# Fitting an antibody Fv to a DjlA N-terminal domain

The surface this binder covers is built from helices and loops, with charged, polar and hydrophobic side chains close together. It belongs to a co-chaperone DjlA N-terminal domain-containing protein from Gammaproteobacteria. Nothing here is measured: every structure and outcome is a prediction.

Target sequence: MSIASLSGILKIFSGSEPSAEEQAQLAKEVMLMTLARATASDTNIKDIEIEKVREVLLARTGDDFSSSEIRVAANSELYEKAPLDKYLSTSAKQMSSADRVSIAQALAEVIQADGRVSNPEINFFNACVSALGITAAELMGLNGES

Starting Fv: VH: QVQLQESGAELVRPGASVKLSCKASGYTSTRNVFNWVKQRPGQGLEWIGNIATSNGKTNYNQKFKDKATLTVDKSSNTAYIQLSSPTSEDSAVYYCTRLLYLIMYWGQGTTLTVSA VL: DIQLTQSPALMSASPGEKVTMTCSASSSDIVIYWYQQKPRSSPKPWIYLTSFLASGVPARFSGSGSGTSYSLTISSMEAEDAATYYCQQNSDYPPTFGGGTKLELK

The predicted pose of the binder on its target:
Amino acid sequence: MSIASLSGILKIFSGSEPSAEEQAQLAKEVMLMTLARATASDTNIKDIEIEKVREVLLARTGDDFSSSEIRVAANSELYEKAPLDKYLSTSAKQMSSADRVSIAQALAEVIQADGRVSNPEINFFNACVSALGITAAELMGLNGES
Amino acid sequence: QVQLQESGAELVRPGASVKLSCKASGYTSTRNVFNWVKQRPGQGLEWIGNIATSNGKTNYNQKFKDKATLTVDKSSNTAYIQLSSPTSEDSAVYYCTRLLYLIMYWGQGTTLTVSA
Amino acid sequence: DIQLTQSPALMSASPGEKVTMTCSASSSDIVIYWYQQKPRSSPKPWIYLTSFLASGVPARFSGSGSGTSYSLTISSMEAEDAATYYCQQNSDYPPTFGGGTKLELK
Repeated sequence: MSIASLSGILKIFSGSEPSAEEQAQLAKEVMLMTLARATASDTNIKDIEIEKVREVLLARTGDDFSSSEIRVAANSELYEKAPLDKYLSTSAKQMSSADRVSIAQALAEVIQADGRVSNPEINFFNACVSALGITAAELMGLNGES
Repeated sequence: QVQLQESGAELVRPGASVKLSCKASGYTSTRNVFNWVKQRPGQGLEWIGNIATSNGKTNYNQKFKDKATLTVDKSSNTAYIQLSSPTSEDSAVYYCTRLLYLIMYWGQGTTLTVSA
Repeated sequence: DIQLTQSPALMSASPGEKVTMTCSASSSDIVIYWYQQKPRSSPKPWIYLTSFLASGVPARFSGSGSGTSYSLTISSMEAEDAATYYCQQNSDYPPTFGGGTKLELK
């Protein structure tokens, strides 16, 4: 099984049922898809380095994805059928609140890695958060501000 | 709970180098970017620079490049600012800040007084 | 450098009044943060990413804007809102702050 192929997401979007193995890995697939997509040239996001994506993915998933695996995920045939937000919203129905928030945290870590945040990065982040159904309260609670 | 604990108030003579610290705690990520911000009494806020704990990379405001030196201790998650040849113009509150999940958090500030 | 100009520098408002302060940027494609600072305290995150309220900020506060023009609004002034408010951009180096708007209770 290769998480970089996004097979669980592909099955969910096509109306097929993922295997038990694929269902167990779905949050990792969605995290890989989201972070990898942030590196794609057509997202108009500056200077997100694949190596920072690898580091965050290793820390949060335990898996060390190669640069080629991330590039494959970033250019997956999924995006030929529908935009990223459609895949995220469909997958969100199958994930816990904790899994969905963890994905947003991982994306935030990638975006803020150089100590600044640009407007295109924020637009991408907000689109993903919205598609995942994450509330502002959920994000704020994880920052420990309450 | 995000916590930035800055070192205590300092009183120094002009020219005596001083080093302030900022320790991040309550969150265990080793990927931090620490910023330093200066505020003189009754005045606004000035960004001094930042440093990434992952690789020690720094960015400096040109105004402070010859005044401040930023370092980190990655193992203790602690950032430092060293001010060279302090003058009365360096008397201020020095804040450390960090960006966590797209929110900027501030330490309590360290008051530095450079005596006449 | 991206310059942030806050207006007005000083204002007063009576309880219940609507308050609006502005932050004008010398460049577009930025994201604005707002901080509240009371005497002898560090700045507190108040509004991040232009329009999201930080934890514990009363719902009477809002942030808006795009391009080069941004604002912080209080729908109904309360005594505890008296403070100095700073805007900041952290989208391009060096990060810069506005000069602040001091809001006093009338």

Binder residues carry H: for the heavy chain or L: for the light chain, while target residues have no prefix. Numbering runs sequentially along each chain. Each design is made from, and compared with, the current lead, which is initially the starting Fv.

## Design 1

Q: L:Y33E puts an acid in place of an aromatic ring in CDR-L1. The starting Fv has no reliable placement on the target, so the tyrosine has no assignable contacts. What happens?

A: The swap is expected to hurt and is dropped. The binder still has no settled position, so contacts cannot explain the result.

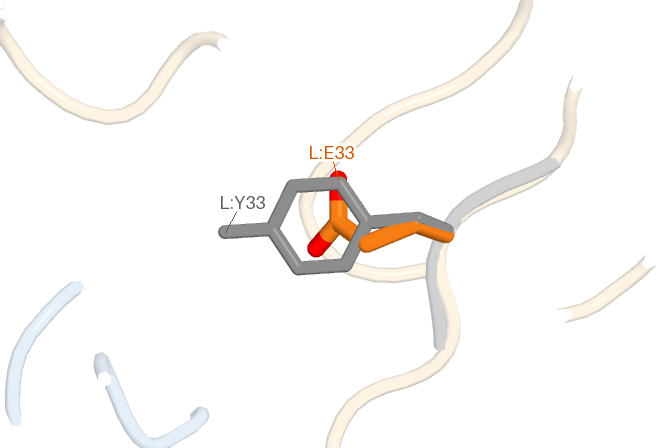
L:Y33E, with the old binder laid onto the new pose, the old side chain gray and the new orange; target residues would be blue, but none is close enough to draw. The close-ups each come from a single predicted structure, whose polar contacts are dashed; some don't hold up in repeat predictions, and the text doesn't count them.

## Design 2

Q: H:L99G/L:L49I removes a side chain in CDR-H3 and moves a branch point in CDR-L2. Neither leucine has an identifiable partner. How does the pair fare?

A: It is expected to hurt, and both leucines stay. Placement remains uncertain, and the effects of the two swaps cannot be separated.

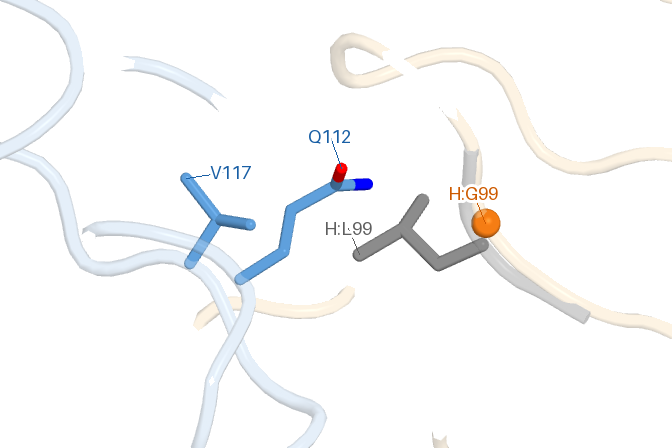
H:L99G with target Q112 and V117.

## Design 3

Q: L:Y93S shrinks a CDR-L3 tyrosine, also without defined contacts, while keeping a hydroxyl. What is the effect?

A: This is expected to hurt, so the starting Fv remains the current lead. No dependable interface emerges to suggest why.

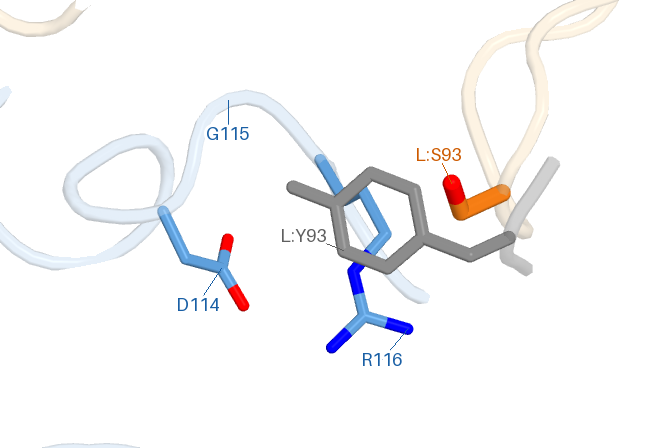
L:Y93S with target D114, G115 and R116.

## Design 4

Q: H:R31I/H:V33I installs two isoleucines in CDR-H1, where neither old residue has a known partner. What follows?

A: The pair is expected to help greatly and becomes the current lead. The binder now has a defined pose, with H:I31 resting against K52, V56 and A113, and H:I33 against D114. Plausibly, isoleucine suits the nonpolar V56 and A113, and losing arginine avoids a positive charge beside K52. Neither swap can be credited alone.

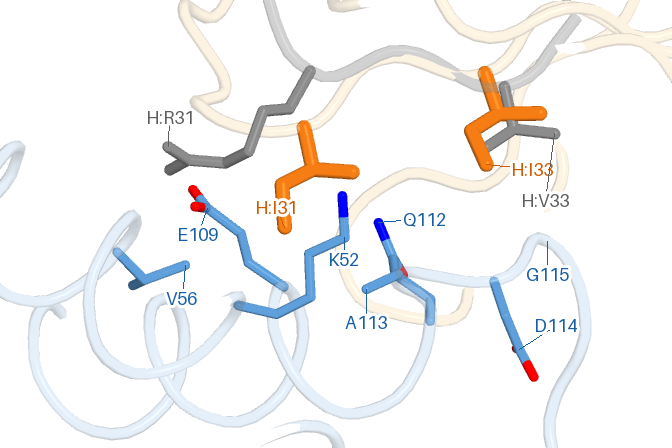
H:R31I/H:V33I with target K52, V56, E109, Q112, A113, D114 and G115.

## Design 5

Q: H:S29D adds a negative charge in CDR-H1, where the serine only grazes E109. How does it compare?

A: It is expected to hurt and is set aside. The aspartate also just brushes E109. L:Y48 gains contact with M140, but H:T30 loses its packing on E55 and A59. An acid near the target's glutamate may be repelled, shifting the loop.

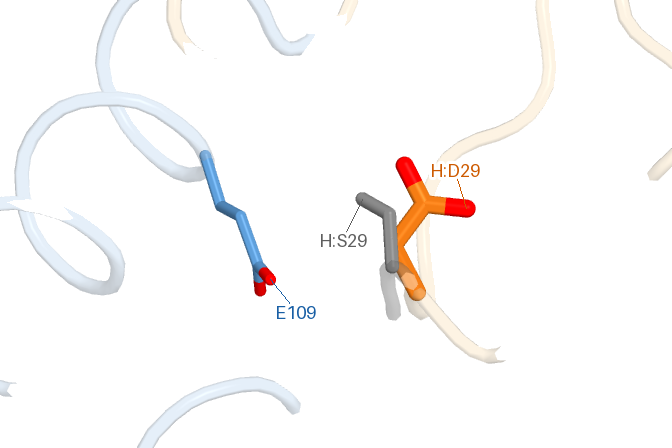
H:S29D with target E109.

## Design 6

Q: H:L102V shortens a CDR-H3 leucine that packs against A108, V117, I122 and F125 and hydrogen-bonds to Q112 through its backbone. What does one carbon fewer do?

A: The swap is expected to hurt badly, and leucine stays. The binder no longer has a reliable pose. Valine probably cannot reach far enough into this hydrophobic patch to anchor the loop.

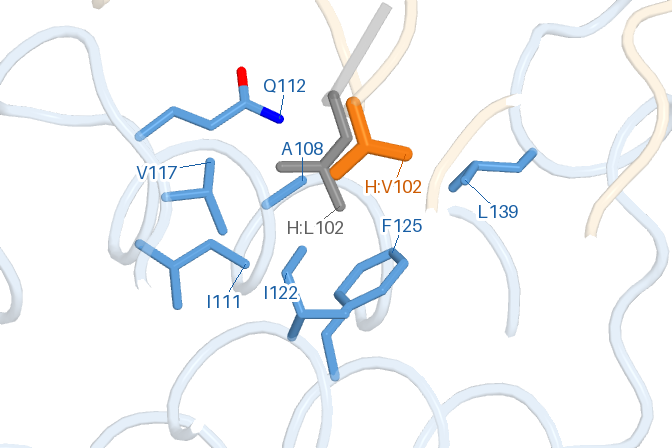
H:L102V with target A108, I111, Q112, V117, I122, F125 and L139.

## Design 7

Q: H:I103V trims the next CDR-H3 residue, which has no consistent target contact. What is the result?

A: This trim is expected to help, giving a new current lead. The valine barely reaches N143, while H:S29 now packs on E109 and L:F52 on N126. The benefit may be indirect, with a smaller side chain letting the surrounding loops settle closer.

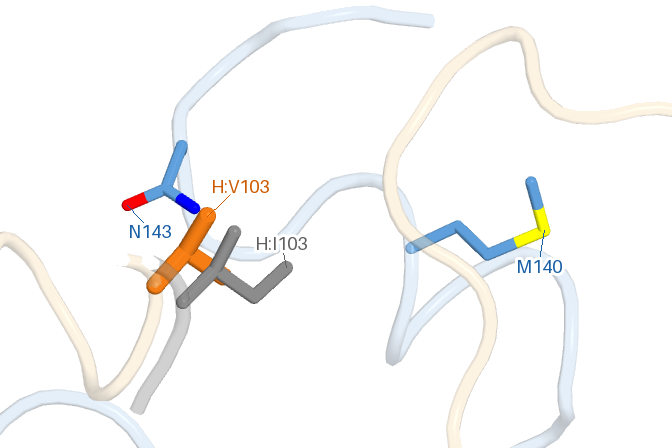
H:I103V with target M140 and N143.

## Design 8

Q: H:A52N/L:F52K makes two positions polar. The CDR-H2 alanine has no regular partner, and the CDR-L2 phenylalanine lies against N126 and L139. How does the exchange go?

A: It is expected to help, and both swaps carry forward. H:N52 still makes no steady contact. L:K52 gives up the ring's packing but hydrogen-bonds to N126, and L:V31 gains contact with S118. A donor facing the N126 amide is a reasonable explanation, though the lysine is never tried alone.

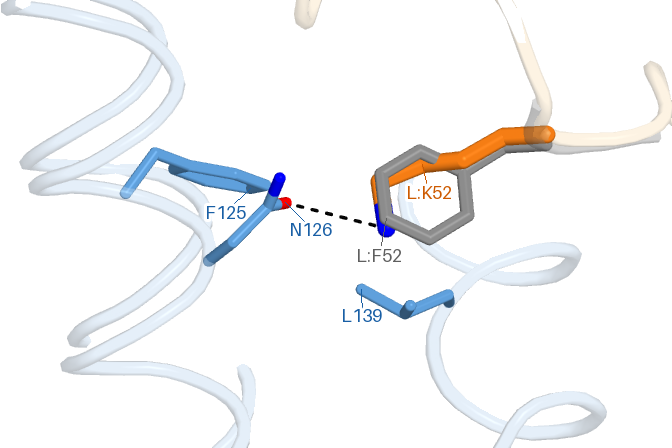
L:F52K with target F125, N126 and L139.

## Design 9

Q: L:D29L replaces a CDR-L1 aspartate, hydrogen-bonded to N119, with a nonpolar residue of similar shape. What happens?

A: Leucine is expected to hurt severely and is not kept. The binder's placement becomes uncertain. This side chain cannot accept a hydrogen bond, which suggests that the polar link to N119 helps position the light chain.

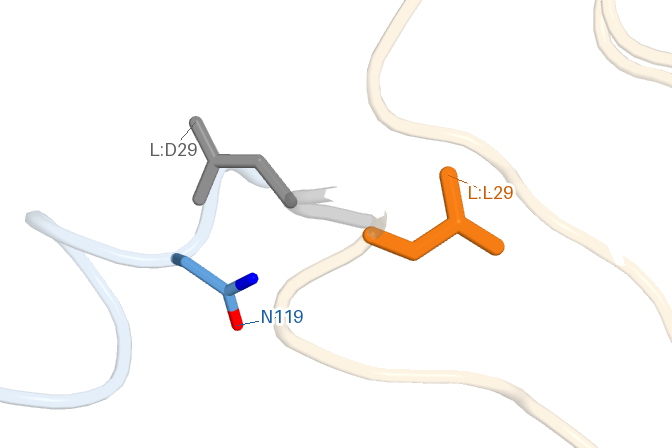
L:D29L, laid onto the earlier design's pose, with target N119.

## Design 10

Q: H:Y101L exchanges a CDR-H3 tyrosine that packs on Q105, A108, E109, L142 and N143. It also hydrogen-bonds to R60 and, through its backbone, to Q112. How does leucine compare?

A: It is expected to hurt, leaving the current lead unchanged. Leucine keeps Q105, L142, N143 and the backbone bond, but loses R60, A108 and E109. H:Y27 picks up a hydrogen bond to R60, while H:V103 loses touch with N143. The site seems to suit a long ring with a polar tip.

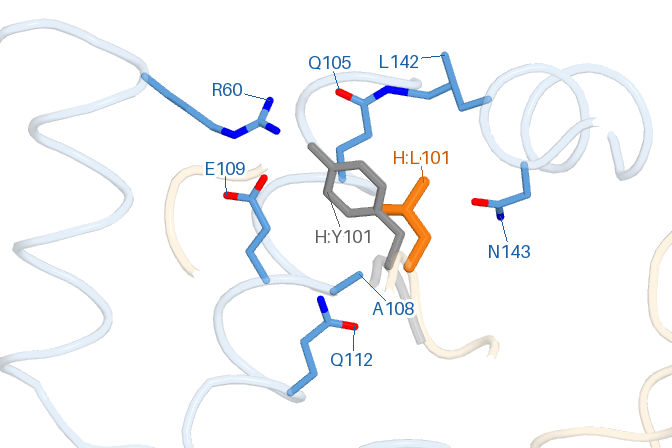
H:Y101L with target R60, Q105, A108, E109, Q112, L142 and N143.

## Design 11

Q: H:L99I replaces a CDR-H3 leucine that rests on Q112 with its isomer. What is the effect?

A: The swap is expected to hurt a great deal and is discarded. Isoleucine still packs on Q112, but H:Y101 loses contact with N143, H:L102 loses I111, and H:Y105 loses its hydrogen bond to N143. Branching next to the backbone may distort the loop and displace these neighbors.

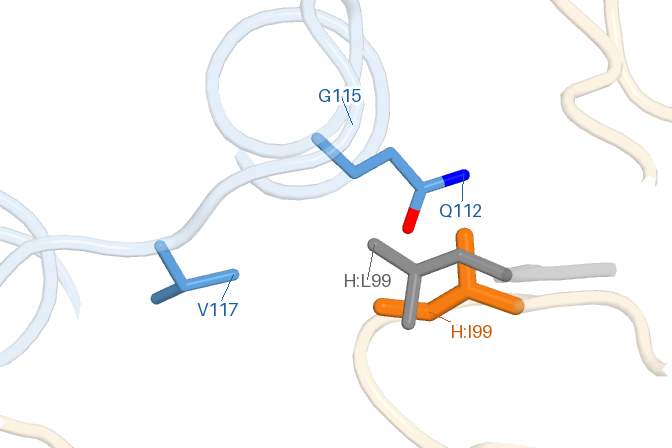
H:L99I with target Q112, G115 and V117.

## Design 12

Q: H:L102V/L:V31A shrinks two hydrophobic residues. The CDR-H3 leucine now touches A108, I111, V117 and F125, with its backbone bonded to Q112. The CDR-L1 valine touches S118, N119 and I122. What follows?

A: Together they are expected to hurt badly, and neither is kept. No trustworthy pose remains. H:L102V had this effect alone in design 6, so it could account for the result, leaving the effect of L:V31A unknown.

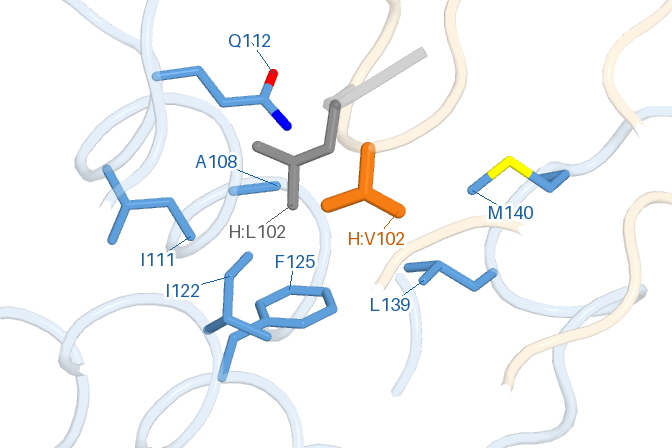
H:L102V with target A108, I111, Q112, I122, F125, L139 and M140.

## Design 13

Q: L:P95H puts histidine in CDR-L3 in place of a proline with no lasting target contact. How does it fare?

A: Histidine is expected to help and joins the current lead. It hydrogen-bonds to the backbone of G115, while L:N90 loses its own bond there and H:I31 gains packing on E109. Glycine leaves its backbone accessible, and histidine may reach it with better geometry than L:N90 does.

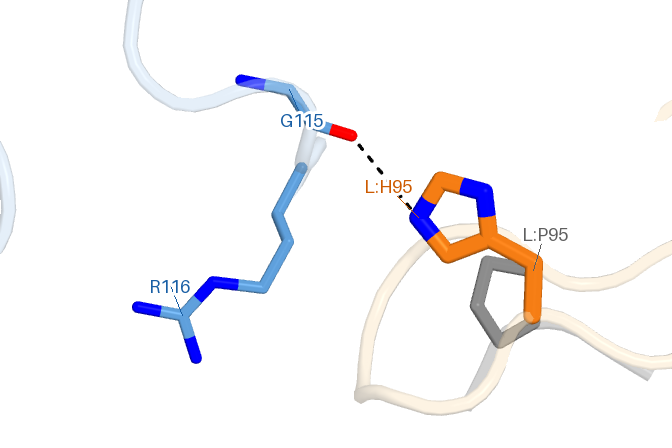
L:P95H with target G115 and R116.

## Design 14

Q: H:T30N alters a CDR-H1 threonine that packs on E55 and V56, hydrogen-bonds to E109, and bonds to K52 through its backbone. What does a different polar side chain do?

A: Asparagine is expected to hurt, so threonine stays. The new residue loses those contacts and only packs on A59. Threonine's compact pairing of hydroxyl and methyl probably serves both the acidic E109 and the nonpolar V56.

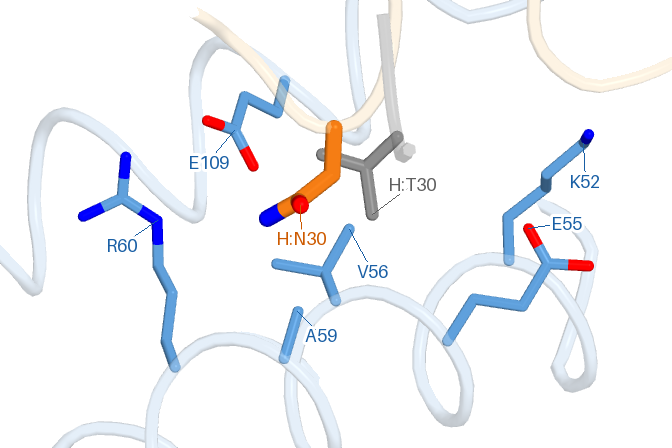
H:T30N with target K52, E55, V56, A59, R60 and E109.

## Design 15

Q: H:L99P/H:Y101F changes two CDR-H3 residues whose backbones both hydrogen-bond to Q112. The leucine also packs on Q112. The tyrosine bonds to R60 and lies against Q105, A108, E109, L142 and N143. What is the result?

A: The pair is expected to hurt severely and is dropped. Proline barely meets Q112 and loses the backbone bond. Phenylalanine retains only Q105, L142 and its backbone bond.

Elsewhere, H:T30 gains a hydrogen bond to K52, and H:I31 and H:L102 gain packing on Q112. However, H:L102 loses I111, L:V31 loses V117, and L:I30 loses its backbone bond to N119. Proline's constrained backbone, which lacks an amide hydrogen, and the missing tyrosine hydroxyl could both contribute, but their shares are unresolved.

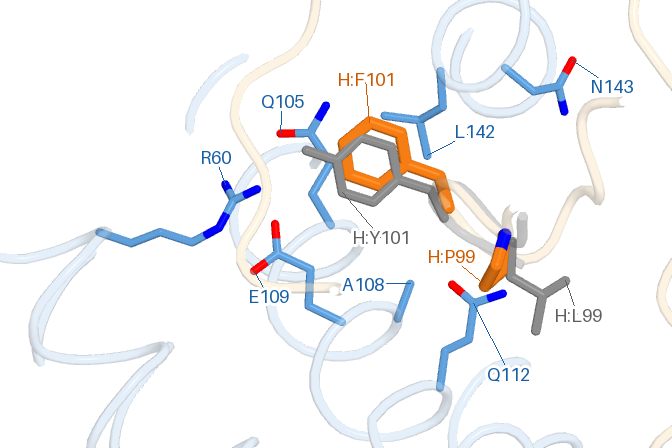
H:L99P/H:Y101F with target R60, Q105, A108, E109, Q112, L142 and N143.

## The resulting Fv

The best overall is design 13, carrying H:R31I/H:V33I/H:A52N/H:I103V/L:F52K/L:P95H. It is predicted to be far better than the start, with a confidently modelled interface.

Its sequence: VH: QVQLQESGAELVRPGASVKLSCKASGYTSTINIFNWVKQRPGQGLEWIGNINTSNGKTNYNQKFKDKATLTVDKSSNTAYIQLSSPTSEDSAVYYCTRLLYLVMYWGQGTTLTVSA VL: DIQLTQSPALMSASPGEKVTMTCSASSSDIVIYWYQQKPRSSPKPWIYLTSKLASGVPARFSGSGSGTSYSLTISSMEAEDAATYYCQQNSDYPHTFGGGTKLELK

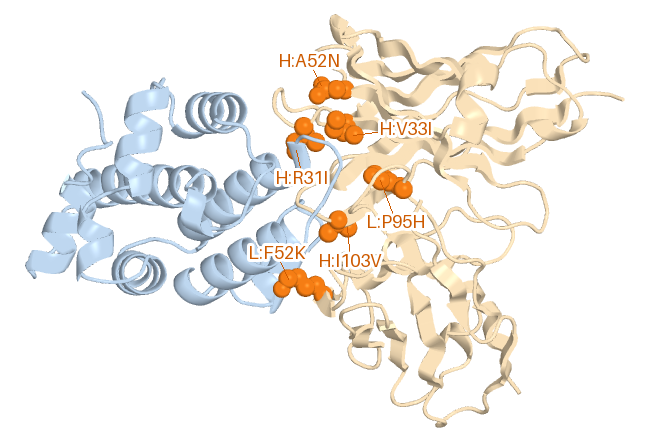
The whole complex, with the target pale blue, the binder pale orange and the side chains that differ from the start as orange spheres.

## What this target wants

The predictions favor an interface centered on CDR-H3. H:102 needs leucine's reach into the patch of A108, I111 and F125, and H:101 suits a tyrosine that packs broadly and bonds to R60. Leucine is preferred at H:99, and the backbones of all three residues bond to Q112. H:Y105 adds a hydrogen bond to N143, while the smaller valine is favored at H:103.

In CDR-H1, the predictions favor threonine at H:30, between V56 and E109, and the isoleucine pair at H:31 and H:33. From the light chain they favor polar partners: aspartate at L:29 for N119, histidine at L:95 for the G115 backbone, and probably lysine at L:52 for N126. L:N90, L:S91 and L:Y93 also bond to the backbone of the D114–V117 loop, while L:V31 and L:L49 pack against I122.

The predictions argue against shortening H:L102, branching H:99 next to its backbone, or trading H:Y101 for leucine. They also disfavor an acid at H:29 beside E109, asparagine at H:30, and a nonpolar residue at L:29 facing N119.